# A minibinder at the tyrosine-bearing face of an Arm DNA-binding domain

A tyrosine projected from a strand in the middle of the target site, offering a ring for nonpolar packing and a hydroxyl for hydrogen bonding. Around it lay a second tyrosine, aliphatic side chains and charged residues. The target was an Arm DNA-binding domain-containing protein from Burkholderiaceae, possibly represented here by a single domain, and its partner was an 82-residue minibinder. All structures and changes in binding came from computation, not experiment.

Target sequence: MANHPEFRLDRAFMRTLDRTLPREYACNILRGFAVRVASNGTVSYTYRYQDATGKPKRVTVGRWPDIDPGAAR

Starting binder: SPENRAIAVTLRGNVVLVAYDAEEDTLDVITIPIGSDRRAVQRIPRDDPVAQRIMAFFRRGDLRSPEFRRLAEELADRVLRQ

Predicted complex (target, then binder):
């Protein structure tokens, strides 16, 4: 299987992630939802979808620790 | 460059995302029934009066306003009732 691993994005996970390593962590519950660590260390909740014209989009829903991962979903 | 943002609303067993694309200046609504892999995506017409107000909040970055959340909930409710 060539798919990227999926993660349980709960509060404990948010506290243990490495903010110095830019990376995206896909949610194992809600397809398209992820946590993204940016190069500047910002941790954001993102959603990926395909719009009505078929174009892929990514939007930021919120940031850690401003909101909990359950609330972001 | 401008940031693409969304606000999430939970309503009547759905997560509803109101998503703004700053480059295209467009507003999408994504409906996700809780516990479902189904998605409905709609482009909201630019001339919709509620959409115009919502997009103004996105453009100025005023995303913590209670008025913004109220408008997002109004649009989400309207979409769910279609």

In the starting model, the binder's second and third strands lay against target Tyr47 and Tyr49, while binder residues 4 to 6 hydrogen-bonded to the backbone of target Thr60. Each trial made substitutions in the baseline, the best binder found up to that point.

## Trial 1: A6Y and I32E

According to the prediction, A6Y with I32E made the binder worse at holding the target. On the first strand, Tyr6 reached target Tyr47, Val61 and Ala72, but gave up alanine's packing against target Val59 and its backbone hydrogen bond to Thr60. On the third strand, Glu32 lost the nonpolar contacts that isoleucine had made with target Leu30 and Tyr47. Either change could have been responsible, and neither was kept.

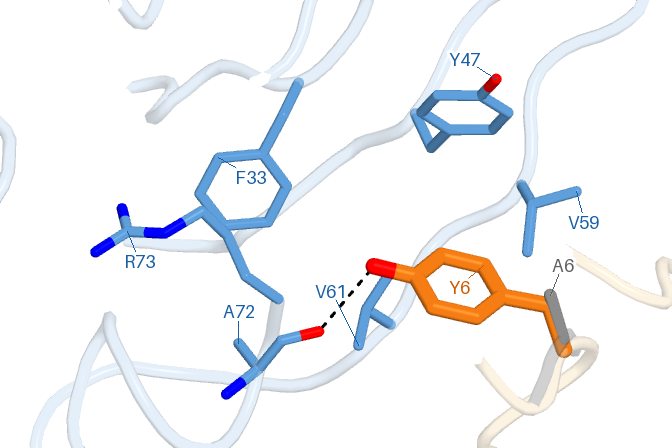
A6Y, with the old binder laid onto the new pose, the old side chain in gray, the new in orange, and target residues including Tyr47, Val59 and Val61 in blue. The close-ups each come from a single predicted structure, whose polar contacts are dashed; the discussion ignores those that don't recur across predictions.

## Trial 2: E3R and A6L

With E3R and A6L in place, predicted binding fell sharply. Binder loop residue Glu3 had hydrogen-bonded to target Thr60 and paired with target Arg63, whereas the positively charged arginine found no lasting partner. Binder Leu6 added contacts with target Tyr47 and Val61, but residues 4 to 6 lost their hydrogen bonds to the target backbone. Extra packing apparently could not repay these losses, and the pair was discarded.

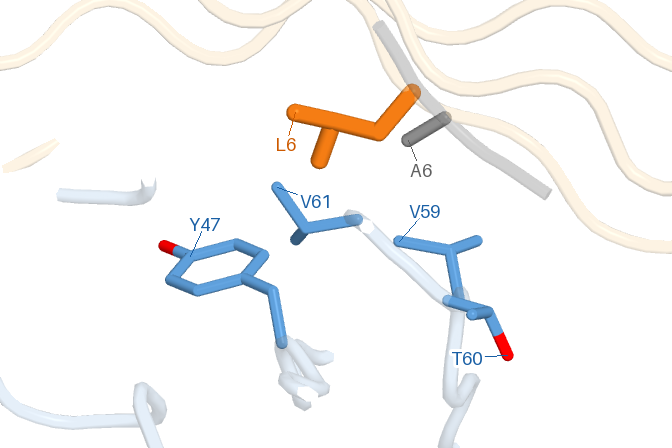
A6L beside target Tyr47, Val59, Thr60 and Val61.

## Trial 3: V15D

Applied to this binder, V15D was predicted to be beneficial for binding the target. Val15, on the binder's second strand, had rested against target Arg73, while aspartate made no persistent contact. Longer-range attraction to that arginine was conceivable, but the contacts did not explain the gain. V15D entered the baseline.

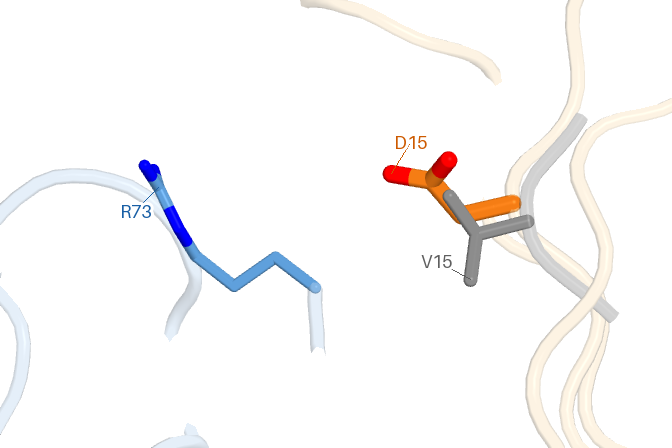
V15D with target Arg73.

## Trial 4: I32N and R39P

Our calculations indicated that I32N with R39P disfavored complex formation. The binder's polar Asn32 let go of target Leu30 and Tyr47. In the following loop, Arg39 had hydrogen-bonded to target Tyr47 and the backbone of Arg31; proline, which has no donor, only grazed the tyrosine. New packing by binder Pro33 and Ile34 seemed insufficient compensation, and the baseline stood.

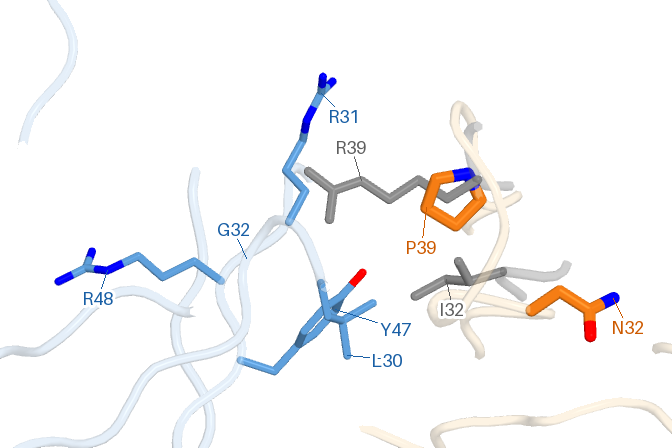
R39P and I32N near target Leu30, Arg31 and Tyr47.

## Trial 5: D28K and R39W

With D28K and R39W in place, predicted binding was much weaker than for the baseline. Asp28, on the binder's third strand, had hydrogen-bonded to target Tyr49, and binder Arg39 had linked target Arg31 and Tyr47. Reversing one charge and replacing the other with a bulky ring may have disturbed both regions, but the variant could not be placed reliably on the target, so its contacts were unknown. It was set aside.

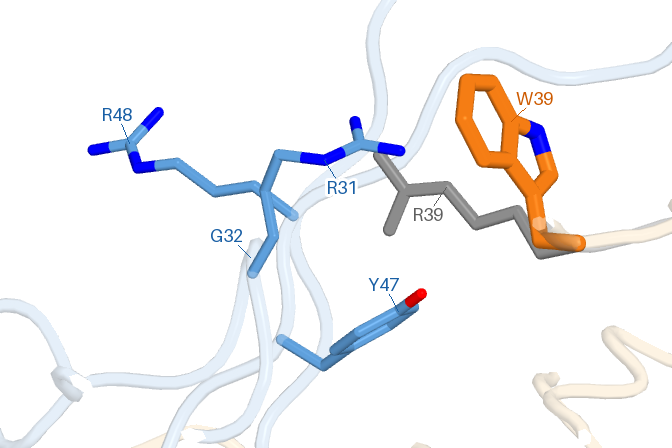
R39W, with the variant laid onto the earlier design's pose, near target Arg31 and Tyr47.

## Trial 6: I30L

I30L was best thought of as a predicted downgrade to binding. Either side chain at this third-strand position lay against target Tyr47 and Tyr49, although with leucine present, binder Ile32 lost touch with target Leu30. Isoleucine's branching near the backbone suits strands, and moving the branch may have altered the local fit. Ile30 was retained.

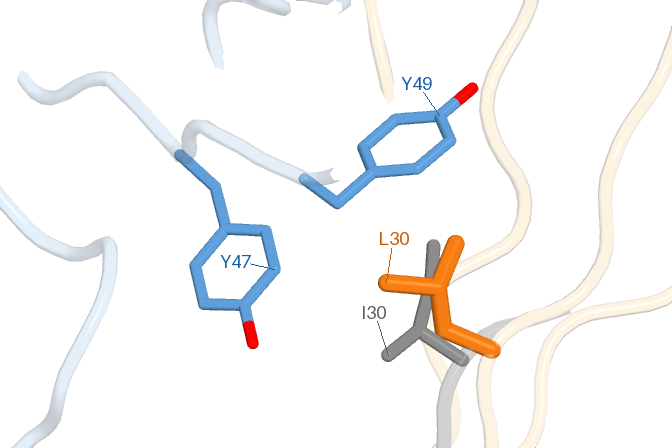
I30L against target Tyr47 and Tyr49.

## Trial 7: Y20F and D28E

According to the prediction, Y20F with D28E made the binder better at holding the target. Position 20, on the second strand, only brushed target Val59 with either ring. Binder Glu28 preserved aspartate's hydrogen bond to target Tyr49 and, being a methylene longer, also bonded to the backbone of target Ala52 and lay against Asp51 despite their like charges. Binder Val41 gained contact with target Ala52 as well. Glutamate's reach offered a plausible explanation, but neither substitution was tested alone. Both were carried forward.

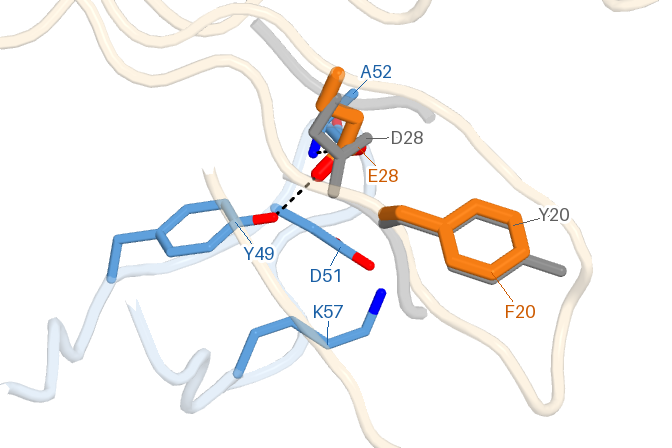
D28E and Y20F with target Tyr49, Asp51, Ala52 and Lys57.

## Trial 8: A6V

With A6V in place, computed binding dropped steeply. Valine kept alanine's contact with target Val59 and its backbone hydrogen bond to Thr60, and it also touched target Val61. Farther away, however, binder Ile32 separated from target Leu30 and Tyr47, and binder Arg39 stopped packing against target Arg31. Added bulk where the backbones met may have shifted the rest of the binder. Ala6 stayed.

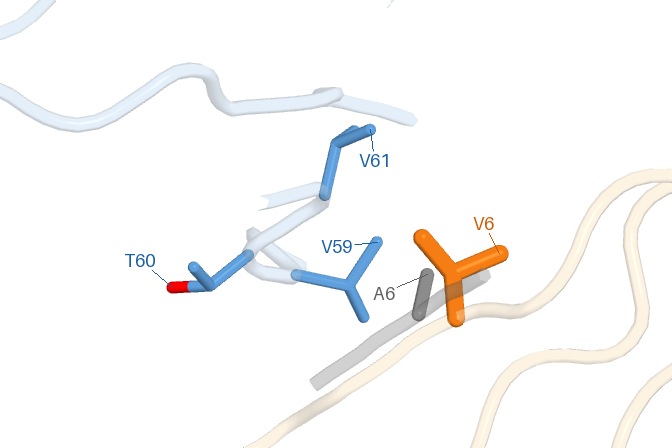
A6V beside target Val59, Thr60 and Val61.

## Trial 9: E3M

Applied to this binder, E3M was predicted to be neutral for binding. Glutamate in the binder's opening loop had hydrogen-bonded to target Thr60, and methionine packed against that residue instead. Threonine carries both a hydroxyl and a methyl group, so one kind of contact may have stood in for the other. The baseline kept Glu3.

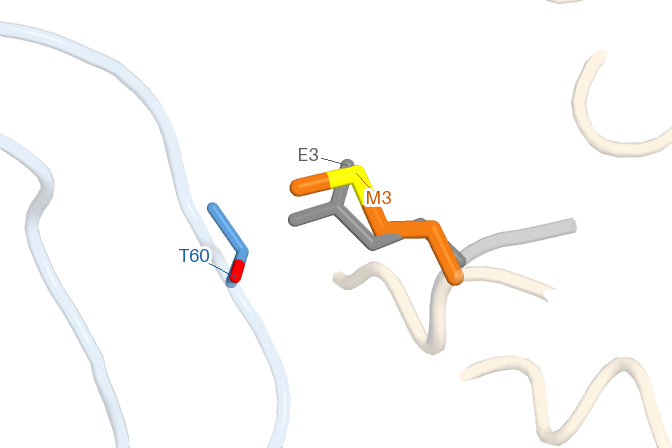
E3M next to target Thr60.

## Trial 10: A6I and D21V

Our calculations indicated that A6I with D21V strongly disfavored complex formation. Isoleucine put a larger, branched side chain where binder Ala6 had met target Val59 and Thr60. Valine removed the charge with which Asp21, on the binder's second strand, had formed a salt bridge to target Lys57. Crowding and lost charge pairing were both possible causes, but no dependable model of the complex emerged. Neither substitution was adopted.

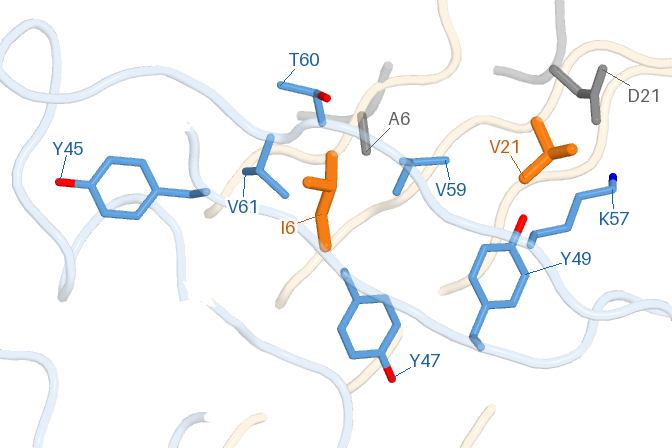
A6I and D21V, with the variant laid onto the earlier design's pose, near target Lys57, Val59, Thr60 and Val61.

## Trial 11: D37E and R39H

With D37E and R39H in place, binding was expected to be far weaker than for the baseline. Binder loop residue Asp37 had held target Arg31 through a salt bridge, packing and a backbone hydrogen bond; glutamate, despite its identical charge, hardly met it. Binder His39, shorter than arginine, lost the hydrogen bonds to target Arg31 and Tyr47. The loop appeared to depend on side-chain geometry, and its original residues remained.

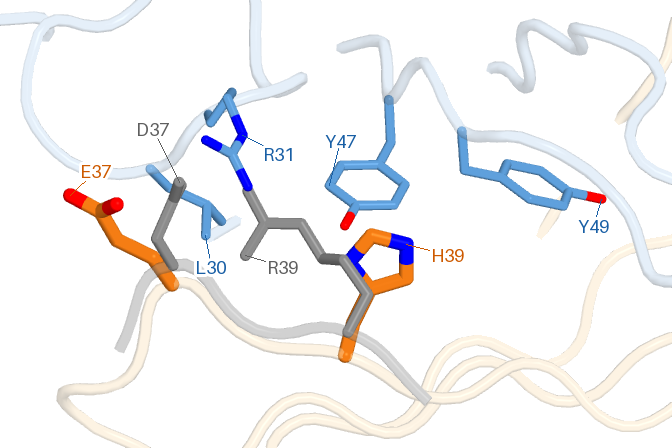
R39H and D37E near target Leu30, Arg31, Tyr47 and Tyr49.

## Trial 12: N4M and I32Y

N4M with I32Y amounted to a large predicted downgrade. In the binder's opening loop, Met4 kept asparagine's contacts with target Val59 and Thr60 and added Lys57. Binder Tyr32 touched target Leu30 and Tyr47, as isoleucine had. The losses lay elsewhere: binder Arg5 released target Thr60, and binder Asp37 lost its backbone hydrogen bond to target Arg31. One or both larger side chains may have displaced their neighbors, and the pair was dropped.

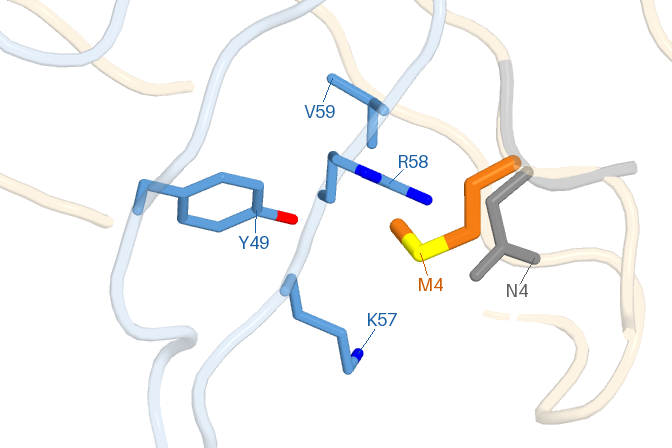
N4M with target Tyr49, Lys57, Arg58 and Val59.

## Trial 13: L17F

According to the prediction, L17F improved the binder's hold on the target. From the second strand, leucine had packed only against target Tyr47, whereas phenylalanine also reached target Leu30, Val61 and Arg73. Binder Ala19 regained contact with target Val59, although binder Ile32 lost its contact with target Tyr47. The broad ring probably filled a largely nonpolar space that leucine had left partly empty. L17F joined the baseline.

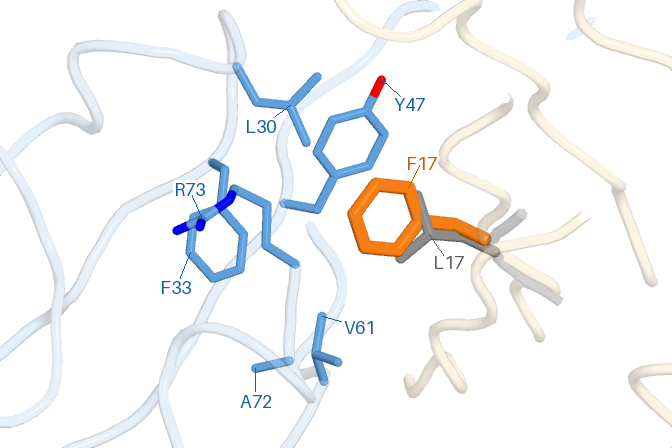
L17F among target Leu30, Tyr47, Val61 and Arg73.

## Trial 14: N4S

With N4S in place, predicted binding stayed about level. Serine gave up asparagine's packing against target Val59 but kept the backbone hydrogen bond with Thr60, while binder Asp21 gained packing against target Lys57. This loop position seemed to contribute mainly through its backbone. The baseline retained Asn4.

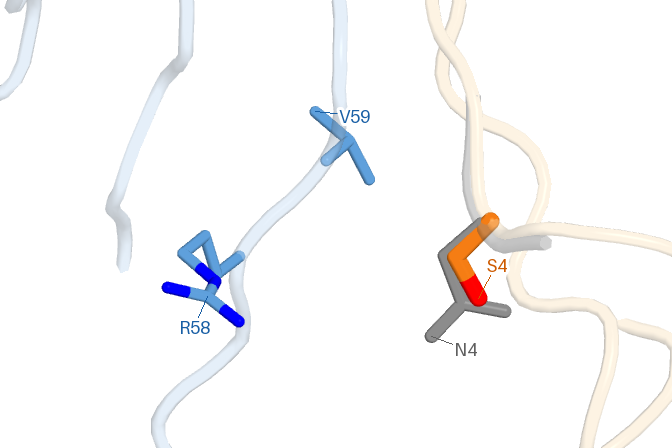
N4S beside target Arg58 and Val59.

## Trial 15: A6V

Applied to the baseline that now carried Phe17, A6V was again predicted to be highly detrimental. Valine added contact with target Val61, but this time lost alanine's backbone hydrogen bond to target Thr60. Binder Phe17 parted from target Val61, and binder Ala8 from target Ala72. The details differed from trial 8, yet both results suggested too little room for valine. Alanine was kept.

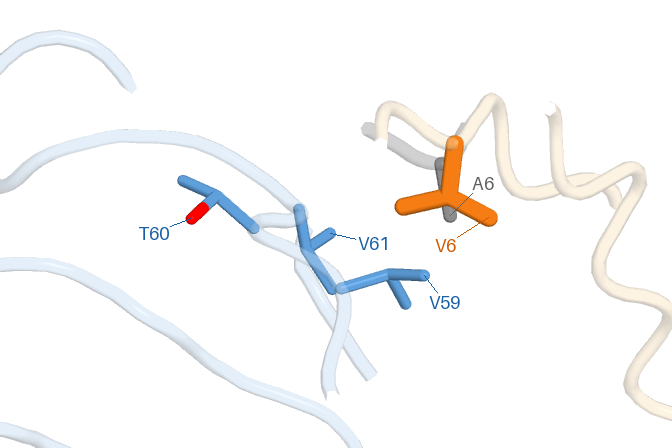
A6V with target Val59, Thr60 and Val61.

## Trial 16: V41Y

Our calculations indicated that V41Y disfavored complex formation. On the binder's fourth strand, valine had fitted against target Tyr49, Asp51 and Ala52, and tyrosine lost the first of these. Binder Glu28 gained a salt bridge to target Lys57 but surrendered its packing against Asp51 and its hydrogen bond to Ala52. The large ring may have pushed the glutamate aside, and Val41 remained.

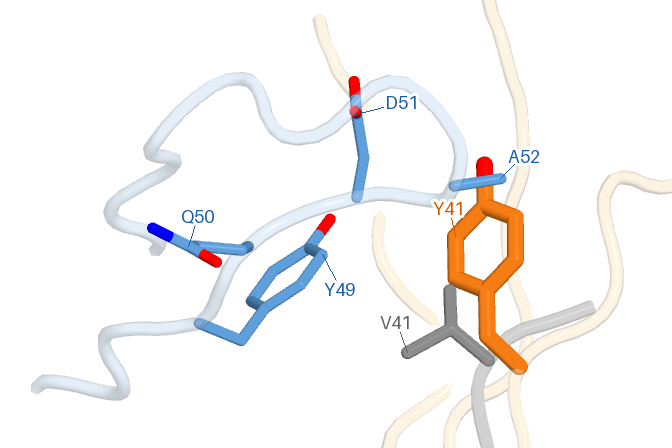
V41Y near target Tyr49, Gln50, Asp51 and Ala52.

## Trial 17: F17I and R39A

With F17I and R39A in place, modelled binding was weaker than for the baseline. Binder Ile17 packed only against target Tyr47, as leucine once had, abandoning target Leu30, Val61 and Arg73. Binder Ala39 could not reproduce arginine's hydrogen bonds to target Arg31 and Tyr47. The two effects could not be separated, and neither substitution was kept.

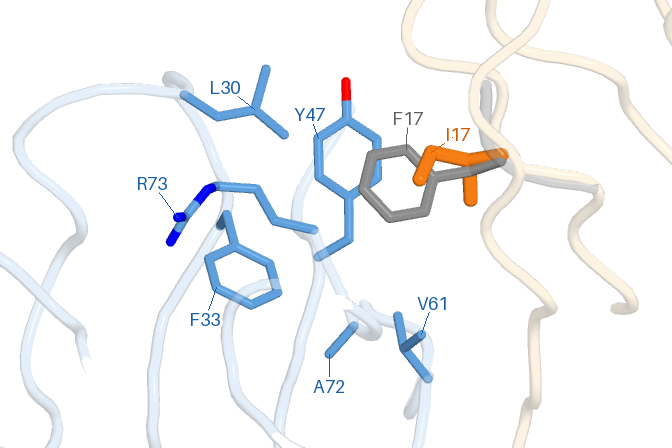
F17I among target Leu30, Tyr47, Val61 and Arg73.

## The resulting design

The best design carried V15D, L17F, Y20F and D28E. It was predicted to bind far better than the starting binder, and its interface was modelled with confidence.

Final binder: SPENRAIAVTLRGNDVFVAFDAEEDTLEVITIPIGSDRRAVQRIPRDDPVAQRIMAFFRRGDLRSPEFRRLAEELADRVLRQ

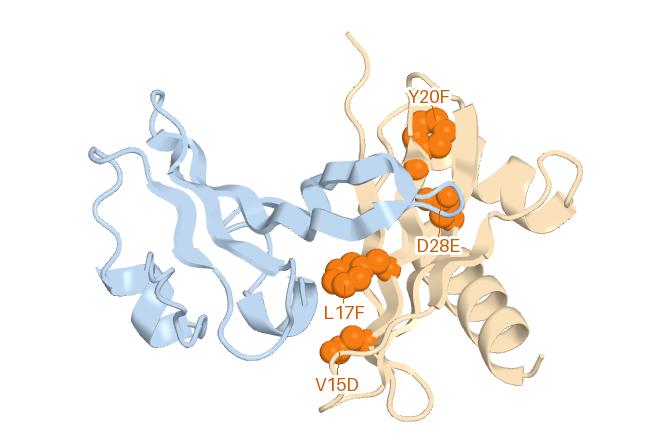
The whole final complex, with the target in pale blue, the binder in pale orange and side chains that differ from the start as orange spheres.

## What the target asked of a binder

The predictions favored a closely fitted nonpolar center: an aromatic ring at binder position 17 spanning target Leu30, Tyr47 and Val61, isoleucine rather than leucine at 30 across the two target tyrosines, and compact valine rather than tyrosine at 41. They favored alanine at binder position 6, where the backbone paired with target Thr60. Every variant with a larger residue there fared worse, although only valine was tested alone.

Around that center, the favored binder had Glu28 reaching target Tyr49 and Ala52, a gain seen only together with Phe20, and Asp15, whose benefit had no evident contact behind it. It kept Asp21 opposite target Lys57, Ile32 against target Leu30, and Asp37 and Arg39 at target Arg31. Replacing these four was unfavorable, though always tested in paired substitutions. Binder positions 3 and 4 tolerated methionine and serine, respectively. Above all, the predictions argued against bulk that won local contacts while unsettling the backbone pairing or the fit elsewhere in the interface.